The target is a YdhG-like domain-containing protein from Bacteroidota.

Target sequence: MAKTNYQTIDEYHQAFSGETLARMQIIRKIIHETAPGATEAISYQIPCFKYHGYLIYYCAFPKHISLSHPYSEAFWEHFRNNLAEYKTSKAVIQFPMNKPLPETLIKEIIAFRKKENEEKQANKKK

Starting minibinder sequence: SKLTKKEVAQTVQMFRDIMNKLADDTLAAKAKIKSPKKRAQLVKDAGDMMGFVLEVYSDYPKENGVSPPAKLKKYYLEGLRRIQ

A model of the two together, with the target as the first chain:
Amino acid sequence: MAKTNYQTIDEYHQAFSGETLARMQIIRKIIHETAPGATEAISYQIPCFKYHGYLIYYCAFPKHISLSHPYSEAFWEHFRNNLAEYKTSKAVIQFPMNKPLPETLIKEIIAFRKKENEEKQANKKK
Amino acid sequence: SKLTKKEVAQTVQMFRDIMNKLADDTLAAKAKIKSPKKRAQLVKDAGDMMGFVLEVYSDYPKENGVSPPAKLKKYYLEGLRRIQ
Repeated sequence: MAKTNYQTIDEYHQAFSGETLARMQIIRKIIHETAPGATEAISYQIPCFKYHGYLIYYCAFPKHISLSHPYSEAFWEHFRNNLAEYKTSKAVIQFPMNKPLPETLIKEIIAFRKKENEEKQANKKK
Repeated sequence: SKLTKKEVAQTVQMFRDIMNKLADDTLAAKAKIKSPKKRAQLVKDAGDMMGFVLEVYSDYPKENGVSPPAKLKKYYLEGLRRIQ
């Protein structure tokens, strides 16, 4: 019951412990530091962040944490080589628990997404 | 850390609940729209969102002989059928 009705990222995190929780706490911190003013939400029963629209989602699985968004072609053109060692799909990047969490790369991903949302917002006002 | 069979089932059930909510909300919104063009766009947007969520949850690892990807696809297709 509680696992199917998360209202906050804090509640979601409470269902986890150990390395999984520690890595999610790091990802949450990176997002706030990189995109000041981003707000927290739960969407589709997973953590998400909003910053001039949806910024990024993350969620935990048994052997990895996923960082997700319907990523643009420009995103993939920029990051394809830097993400070659990770399992990816159109909207999902997997960060396995058996490798160090790539904090600098995650920060770069959030910064890129932040800029995309800012540019999209600026175009709406024109 | 590894998920148990119970945690696997809970993840799959969570996905099913999300598909049902998206379908319920879509049908409710669709009922308020008379324009066939706007109704079609609403259904397409909802279906695209269901597909995104399916992709996110298709990261779901196969463990202990369970086949979660097949069940995820099943619930996704059920959701798509409901909103037509």

All structures and effects described here are computational predictions of the interface, not measurements.

In trial 1, binding under Phe52Tyr is predicted to be severely impaired. The binder's Phe52, on helix 2, rests against target Tyr57, His69, Pro70 and Ala91, whereas the mutant cannot be placed reliably. The added hydroxyl may be hard to accommodate there. The starting design remains the baseline, which changes only when a trial improves on it.

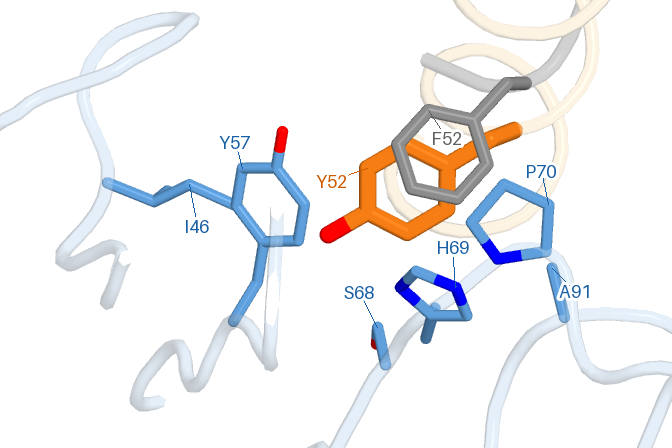
Phe52Tyr, with the old side chain in gray, the new one in orange, and target residues including Tyr57, His69, Pro70 and Ala91 in blue. These views use one predicted model apiece and draw its polar contacts as dashes; the text counts only contacts that most of the models share.

Trial 2 compares Ile18Met with the baseline, and the prediction is worse. On binder helix 1, isoleucine touches target Tyr44 and Gln45, while methionine keeps only Tyr44. The hydrogen bond from binder Asp59 to target Ser66 also disappears. The branched side chain probably fits this surface better.

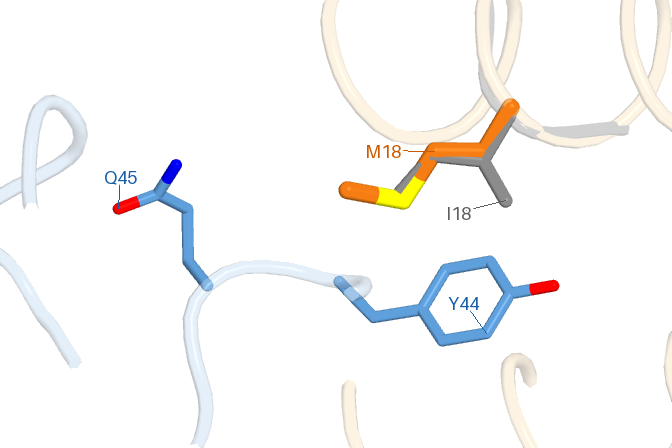
Ile18Met beside target Tyr44 and Gln45, with the old binder laid onto the new pose.

For Ser1Gln with Val56Phe in trial 3, the model says the interface weakens. Binder Ser1, in the terminal loop, only grazes target Lys63, and binder Val56, on helix 2, lightly brushes target Ile46, Cys59, Phe61, Ser68 and Val92. A phenyl ring may overfill that space, but the mutant's placement is uncertain and neither mutation is tested alone.

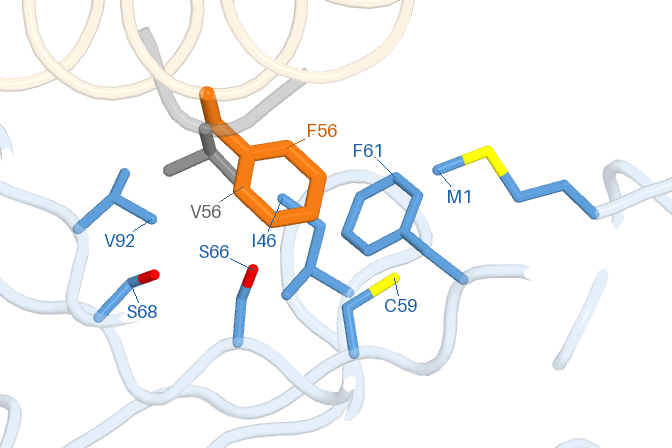
Val56Phe among target residues including Ile46, Cys59, Phe61, Ser68 and Val92.

Asp17Asn, trial 4, is worth a look because it leaves predicted binding about the same. The binder's aspartate on helix 1 skims target Thr4, and asparagine finds no lasting partner. Packing elsewhere shows both gains and losses. The charge seems to matter little here, and the mutation is not kept.

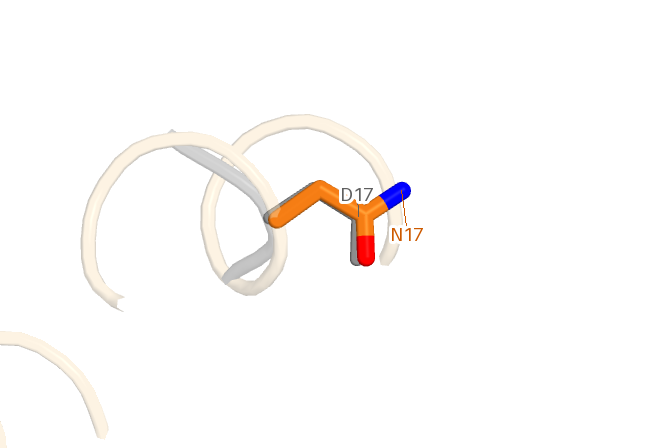
Asp17Asn, with the old binder laid onto the new pose and no target residue near enough to draw.

In trial 5, binding under Met49His is predicted to be greatly improved. Methionine on binder helix 2 simply leans on target Tyr44. Histidine hydrogen-bonds to that tyrosine and lies against target Tyr54, Tyr57 and Pro70, suggesting that a polar ring suits this tyrosine-rich patch. Some other contacts fade, but binder Asp48, Phe52 and Tyr60 now reach target Pro70, Tyr44 and Met1, respectively. His49 joins the baseline.

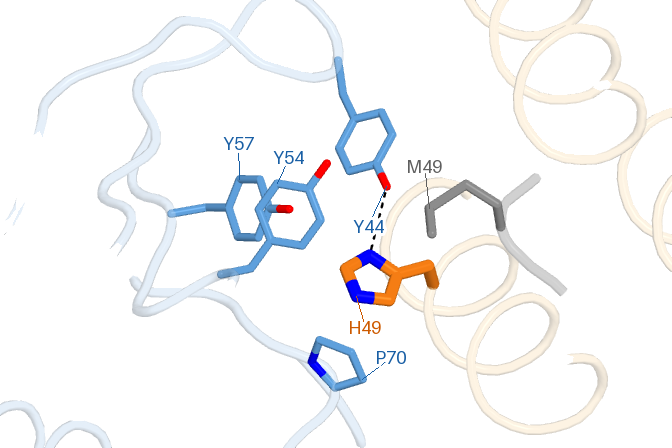
Met49His with target Tyr44, Tyr54, Tyr57 and Pro70.

Trial 6 sets Asp48Asn and Asn64Asp against the baseline, and the computed result is far worse. Both sit on binder helix 2, where Asp48 touches target Pro70 and Asn64 touches target Pro62. Neither replacement holds a contact. Binder His49 also loses its hydrogen bond to target Tyr44 and its packing with target Tyr54 and Tyr57, which may explain much of the drop. Either mutation could be responsible.

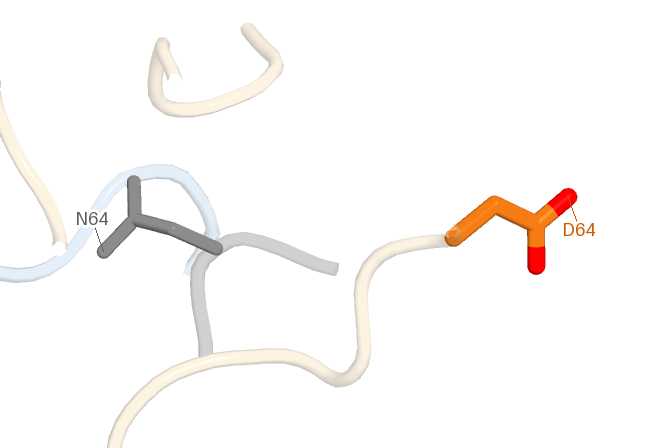
Asn64Asp, with the old binder laid onto the new pose and no target residue close enough to show.

For Asn64Phe in trial 7, the model says the interface weakens. Phenylalanine meets target Pro62 just as asparagine does, so the larger ring gains no new partner. Binder Asp48 slips off target Pro70, but the contacts otherwise explain little.

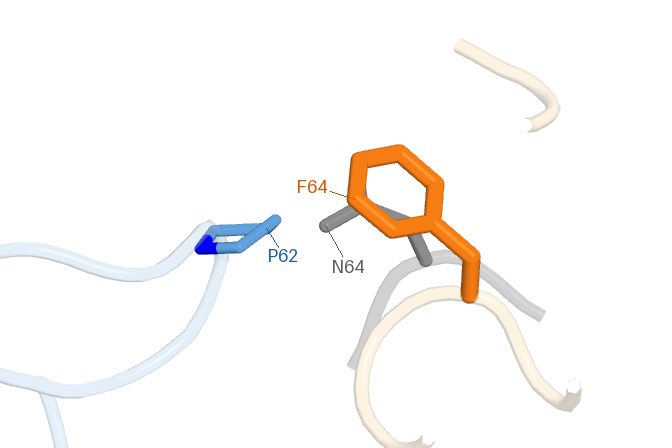
Asn64Phe next to target Pro62.

Asn64Tyr with Ser67Lys, trial 8, deserves a look because the pair improves predicted binding. Binder Tyr64 still rests on target Pro62, and binder position 67, in a loop, has no stable contact before or after. The contacts do not account for the gain, and neither mutation can be credited alone. Both enter the baseline alongside His49.

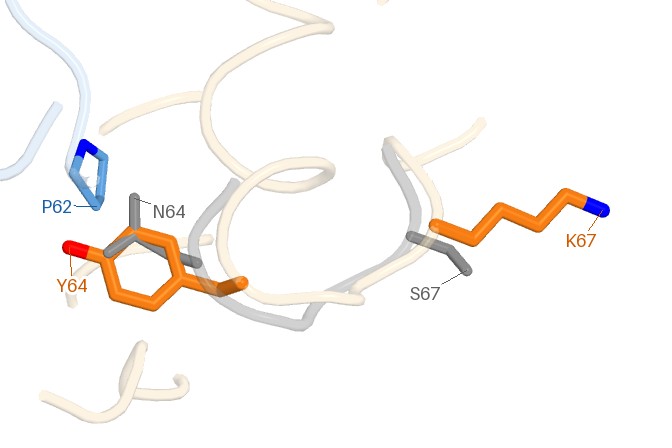
Asn64Tyr and Ser67Lys, shown with target Pro62.

In trial 9, binding under Tyr57Leu is expected to be severely impaired. The binder's own Tyr57, on helix 2, touches target Met1 and hydrogen-bonds to the backbone of target Tyr44. With leucine, no dependable binding position emerges. A shorter, nonpolar side chain cannot make that bond, which plausibly removes an anchor.

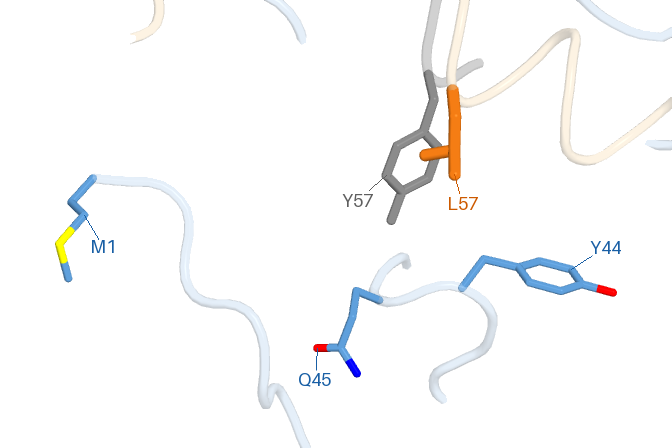
Binder Tyr57Leu near target Met1, Tyr44 and Gln45.

Trial 10 compares Glu7Phe plus Glu55Lys with the baseline, and the prediction is far worse. On binder helix 1, Phe7 extends glutamate's contact with target Ala2 to target Lys3 and Thr4. On binder helix 2, Glu55 hydrogen-bonds to target Ser89 and the backbone of target Ala91, whereas lysine only touches target Val92. Losing the carboxylate as an acceptor is a likely cause, although the trial does not isolate it.

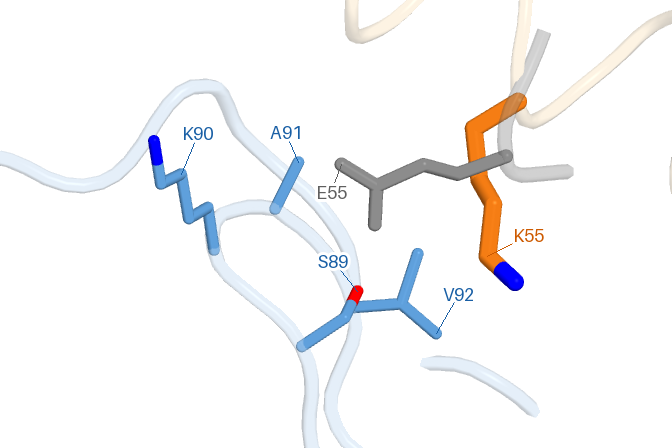
Glu55Lys with target Ser89, Lys90, Ala91 and Val92.

For Leu22Phe with Asp48Trp in trial 11, the model says the interface weakens sharply. Binder position 22, on helix 1, stays against target Tyr44, and binder position 48 stays against target Pro70. However, the binder shifts, and its His49 loses contact with target Tyr57 and Pro70. The extra bulk at one or both sites may push it out of register.

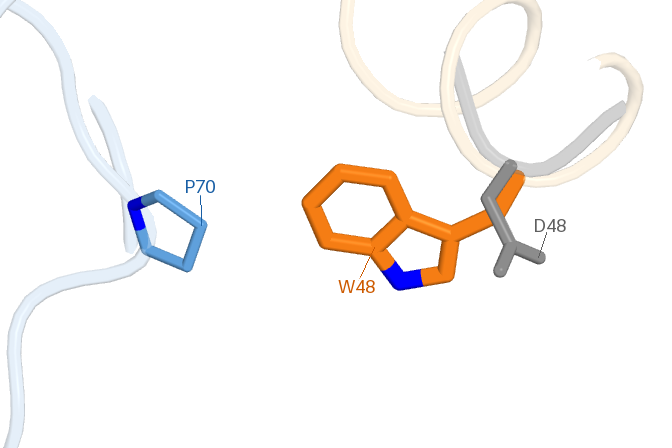
Asp48Trp beside target Pro70, with the old binder laid onto the new pose.

Tyr57Ile, trial 12, is worth a look because it greatly impairs predicted binding. Isoleucine keeps neither the contact with target Met1 nor the hydrogen bond to the backbone of target Tyr44, and binder Leu22, Asp48 and His49 each lose some packing. As with leucine, hydrophobicity alone seems unable to replace tyrosine's reach and hydroxyl.

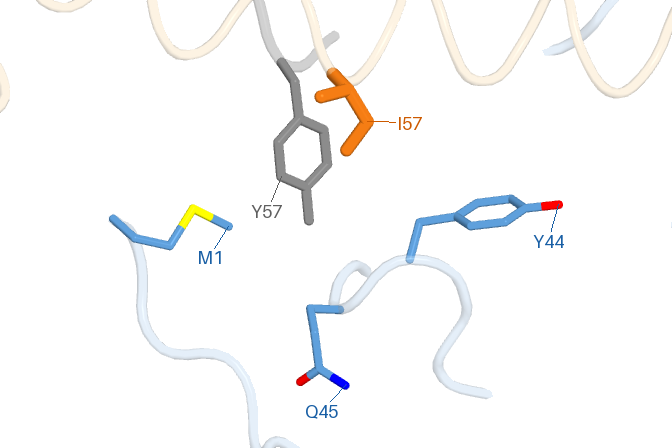
Binder Tyr57Ile near target Met1, Tyr44 and Gln45.

In trial 13, binding under Phe52Met is predicted to be improved. Methionine keeps phenylalanine's current contacts with target Tyr44, Tyr57, Ser68, Pro70 and Ala91, and adds target His69. Meanwhile, binder His49 moves its hydrogen bond from target Tyr44 to target Tyr57. A flexible, nonpolar chain may follow this pocket more closely than either aromatic ring tried. Met52 is carried forward.

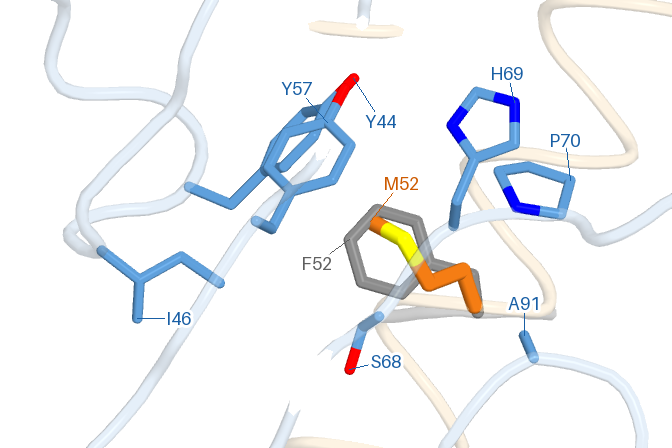
Phe52Met among target residues including Tyr44, Tyr57, Ser68, His69, Pro70 and Ala91.

Trial 14 sets Asp48Phe and Asp59Thr against the baseline, and the computed result is far worse. Binder position 48 still touches target Pro70. Further along binder helix 2, Thr59 keeps aspartate's contact with target Phe61 but lacks its hydrogen bond to target Gln94. That loss may matter, although each mutation also removes a negative charge and their effects cannot be separated.

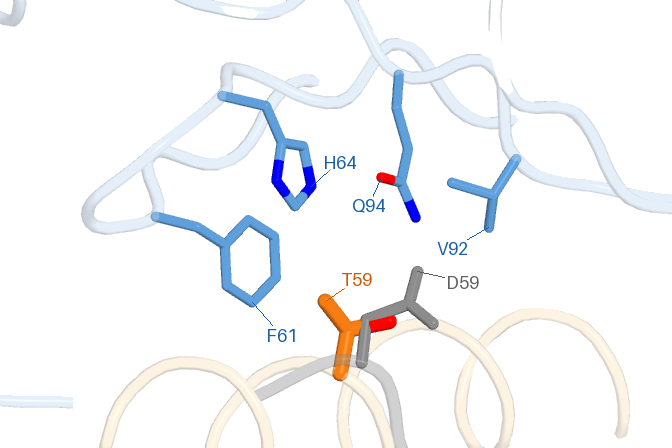
Asp59Thr with target Phe61, His64, Val92 and Gln94.

For Met52Ile in trial 15, the model says the interface weakens greatly. Isoleucine retains target His69, Pro70 and Ala91 but no longer reaches target Tyr44, Tyr57 or Ser68. Binder Glu55 also loses its packing against target Ala91. A shorter chain that branches near the backbone apparently cannot span the pocket.

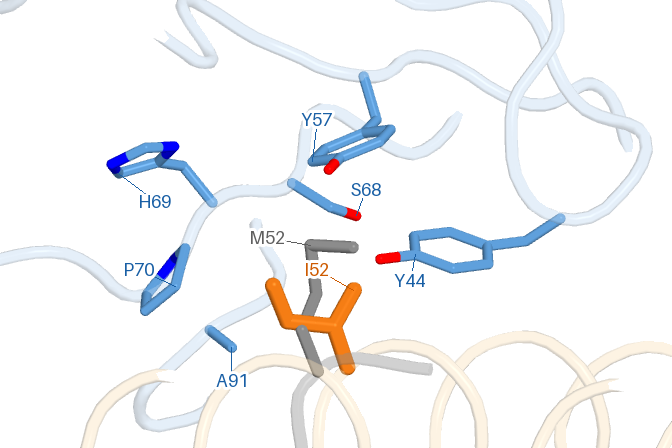
Met52Ile with target Tyr44, Tyr57, Ser68, His69, Pro70 and Ala91.

Glu55Trp with Tyr57Arg, trial 16, merits a look because the pair severely impairs predicted binding. Binder Arg57 preserves the hydrogen bond to the backbone of target Tyr44. Binder Trp55 merely rests against target Ser89, giving up glutamate's bonds to that serine and to the backbone of target Ala91. This points toward position 55, though arginine may carry its own cost.

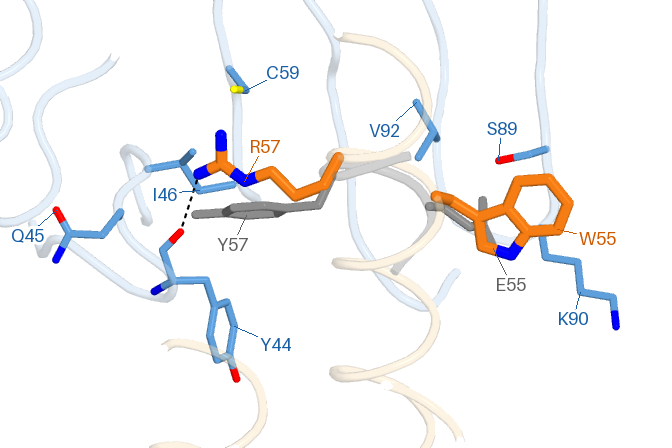
Glu55Trp and Tyr57Arg with target residues including Tyr44, Gln45, Ser89 and Val92.

The best design overall comes from trial 13 and carries Met49His, Phe52Met, Asn64Tyr and Ser67Lys. It is predicted to bind far better than the start, and its interface is modelled with confidence.

Final sequence: SKLTKKEVAQTVQMFRDIMNKLADDTLAAKAKIKSPKKRAQLVKDAGDHMGMVLEVYSDYPKEYGVKPPAKLKKYYLEGLRRIQ

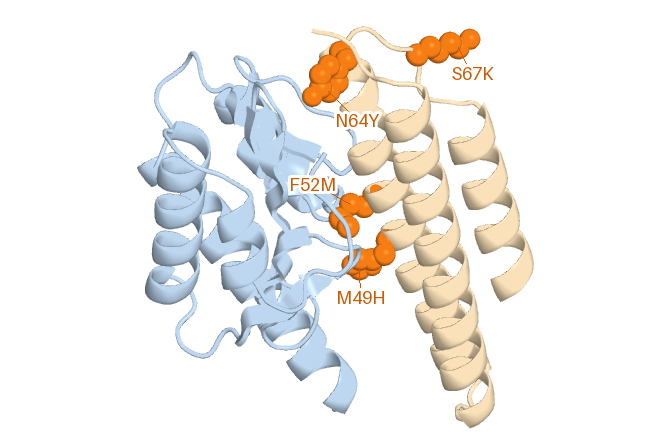
The final complex, with the target in pale blue, the binder in pale orange, and side chains that differ from the start as orange spheres.

The predictions favor a binder whose helix 2 carries most of the interface. Binder position 49 does best with histidine, which both packs and hydrogen-bonds among the target's tyrosines, and position 52 with a long, flexible, nonpolar methionine. The predictions also favor keeping binder Tyr57 for the backbone of target Tyr44. On the weaker evidence of paired mutations, they support binder Glu55 for target Ser89 and Ala91, binder Asp59 for target Gln94, and binder Asp48 beside target Pro70. Binder Tyr64 and Lys67 are supported only as a pair.

Around this core, binder Ile18, Leu22 and Val53 give target Tyr44 an aliphatic surface. Binder Asp45 forms a salt bridge with target Lys120, and binder Tyr60 and Glu63 engage the region around target Phe61, though none of these three is varied.

The predictions disfavor tyrosine or isoleucine at binder position 52, leucine or isoleucine at 57, methionine at 18 and phenylalanine at 64. They also disfavor every tested pair that removes the carboxylate at 48, 55 or 59.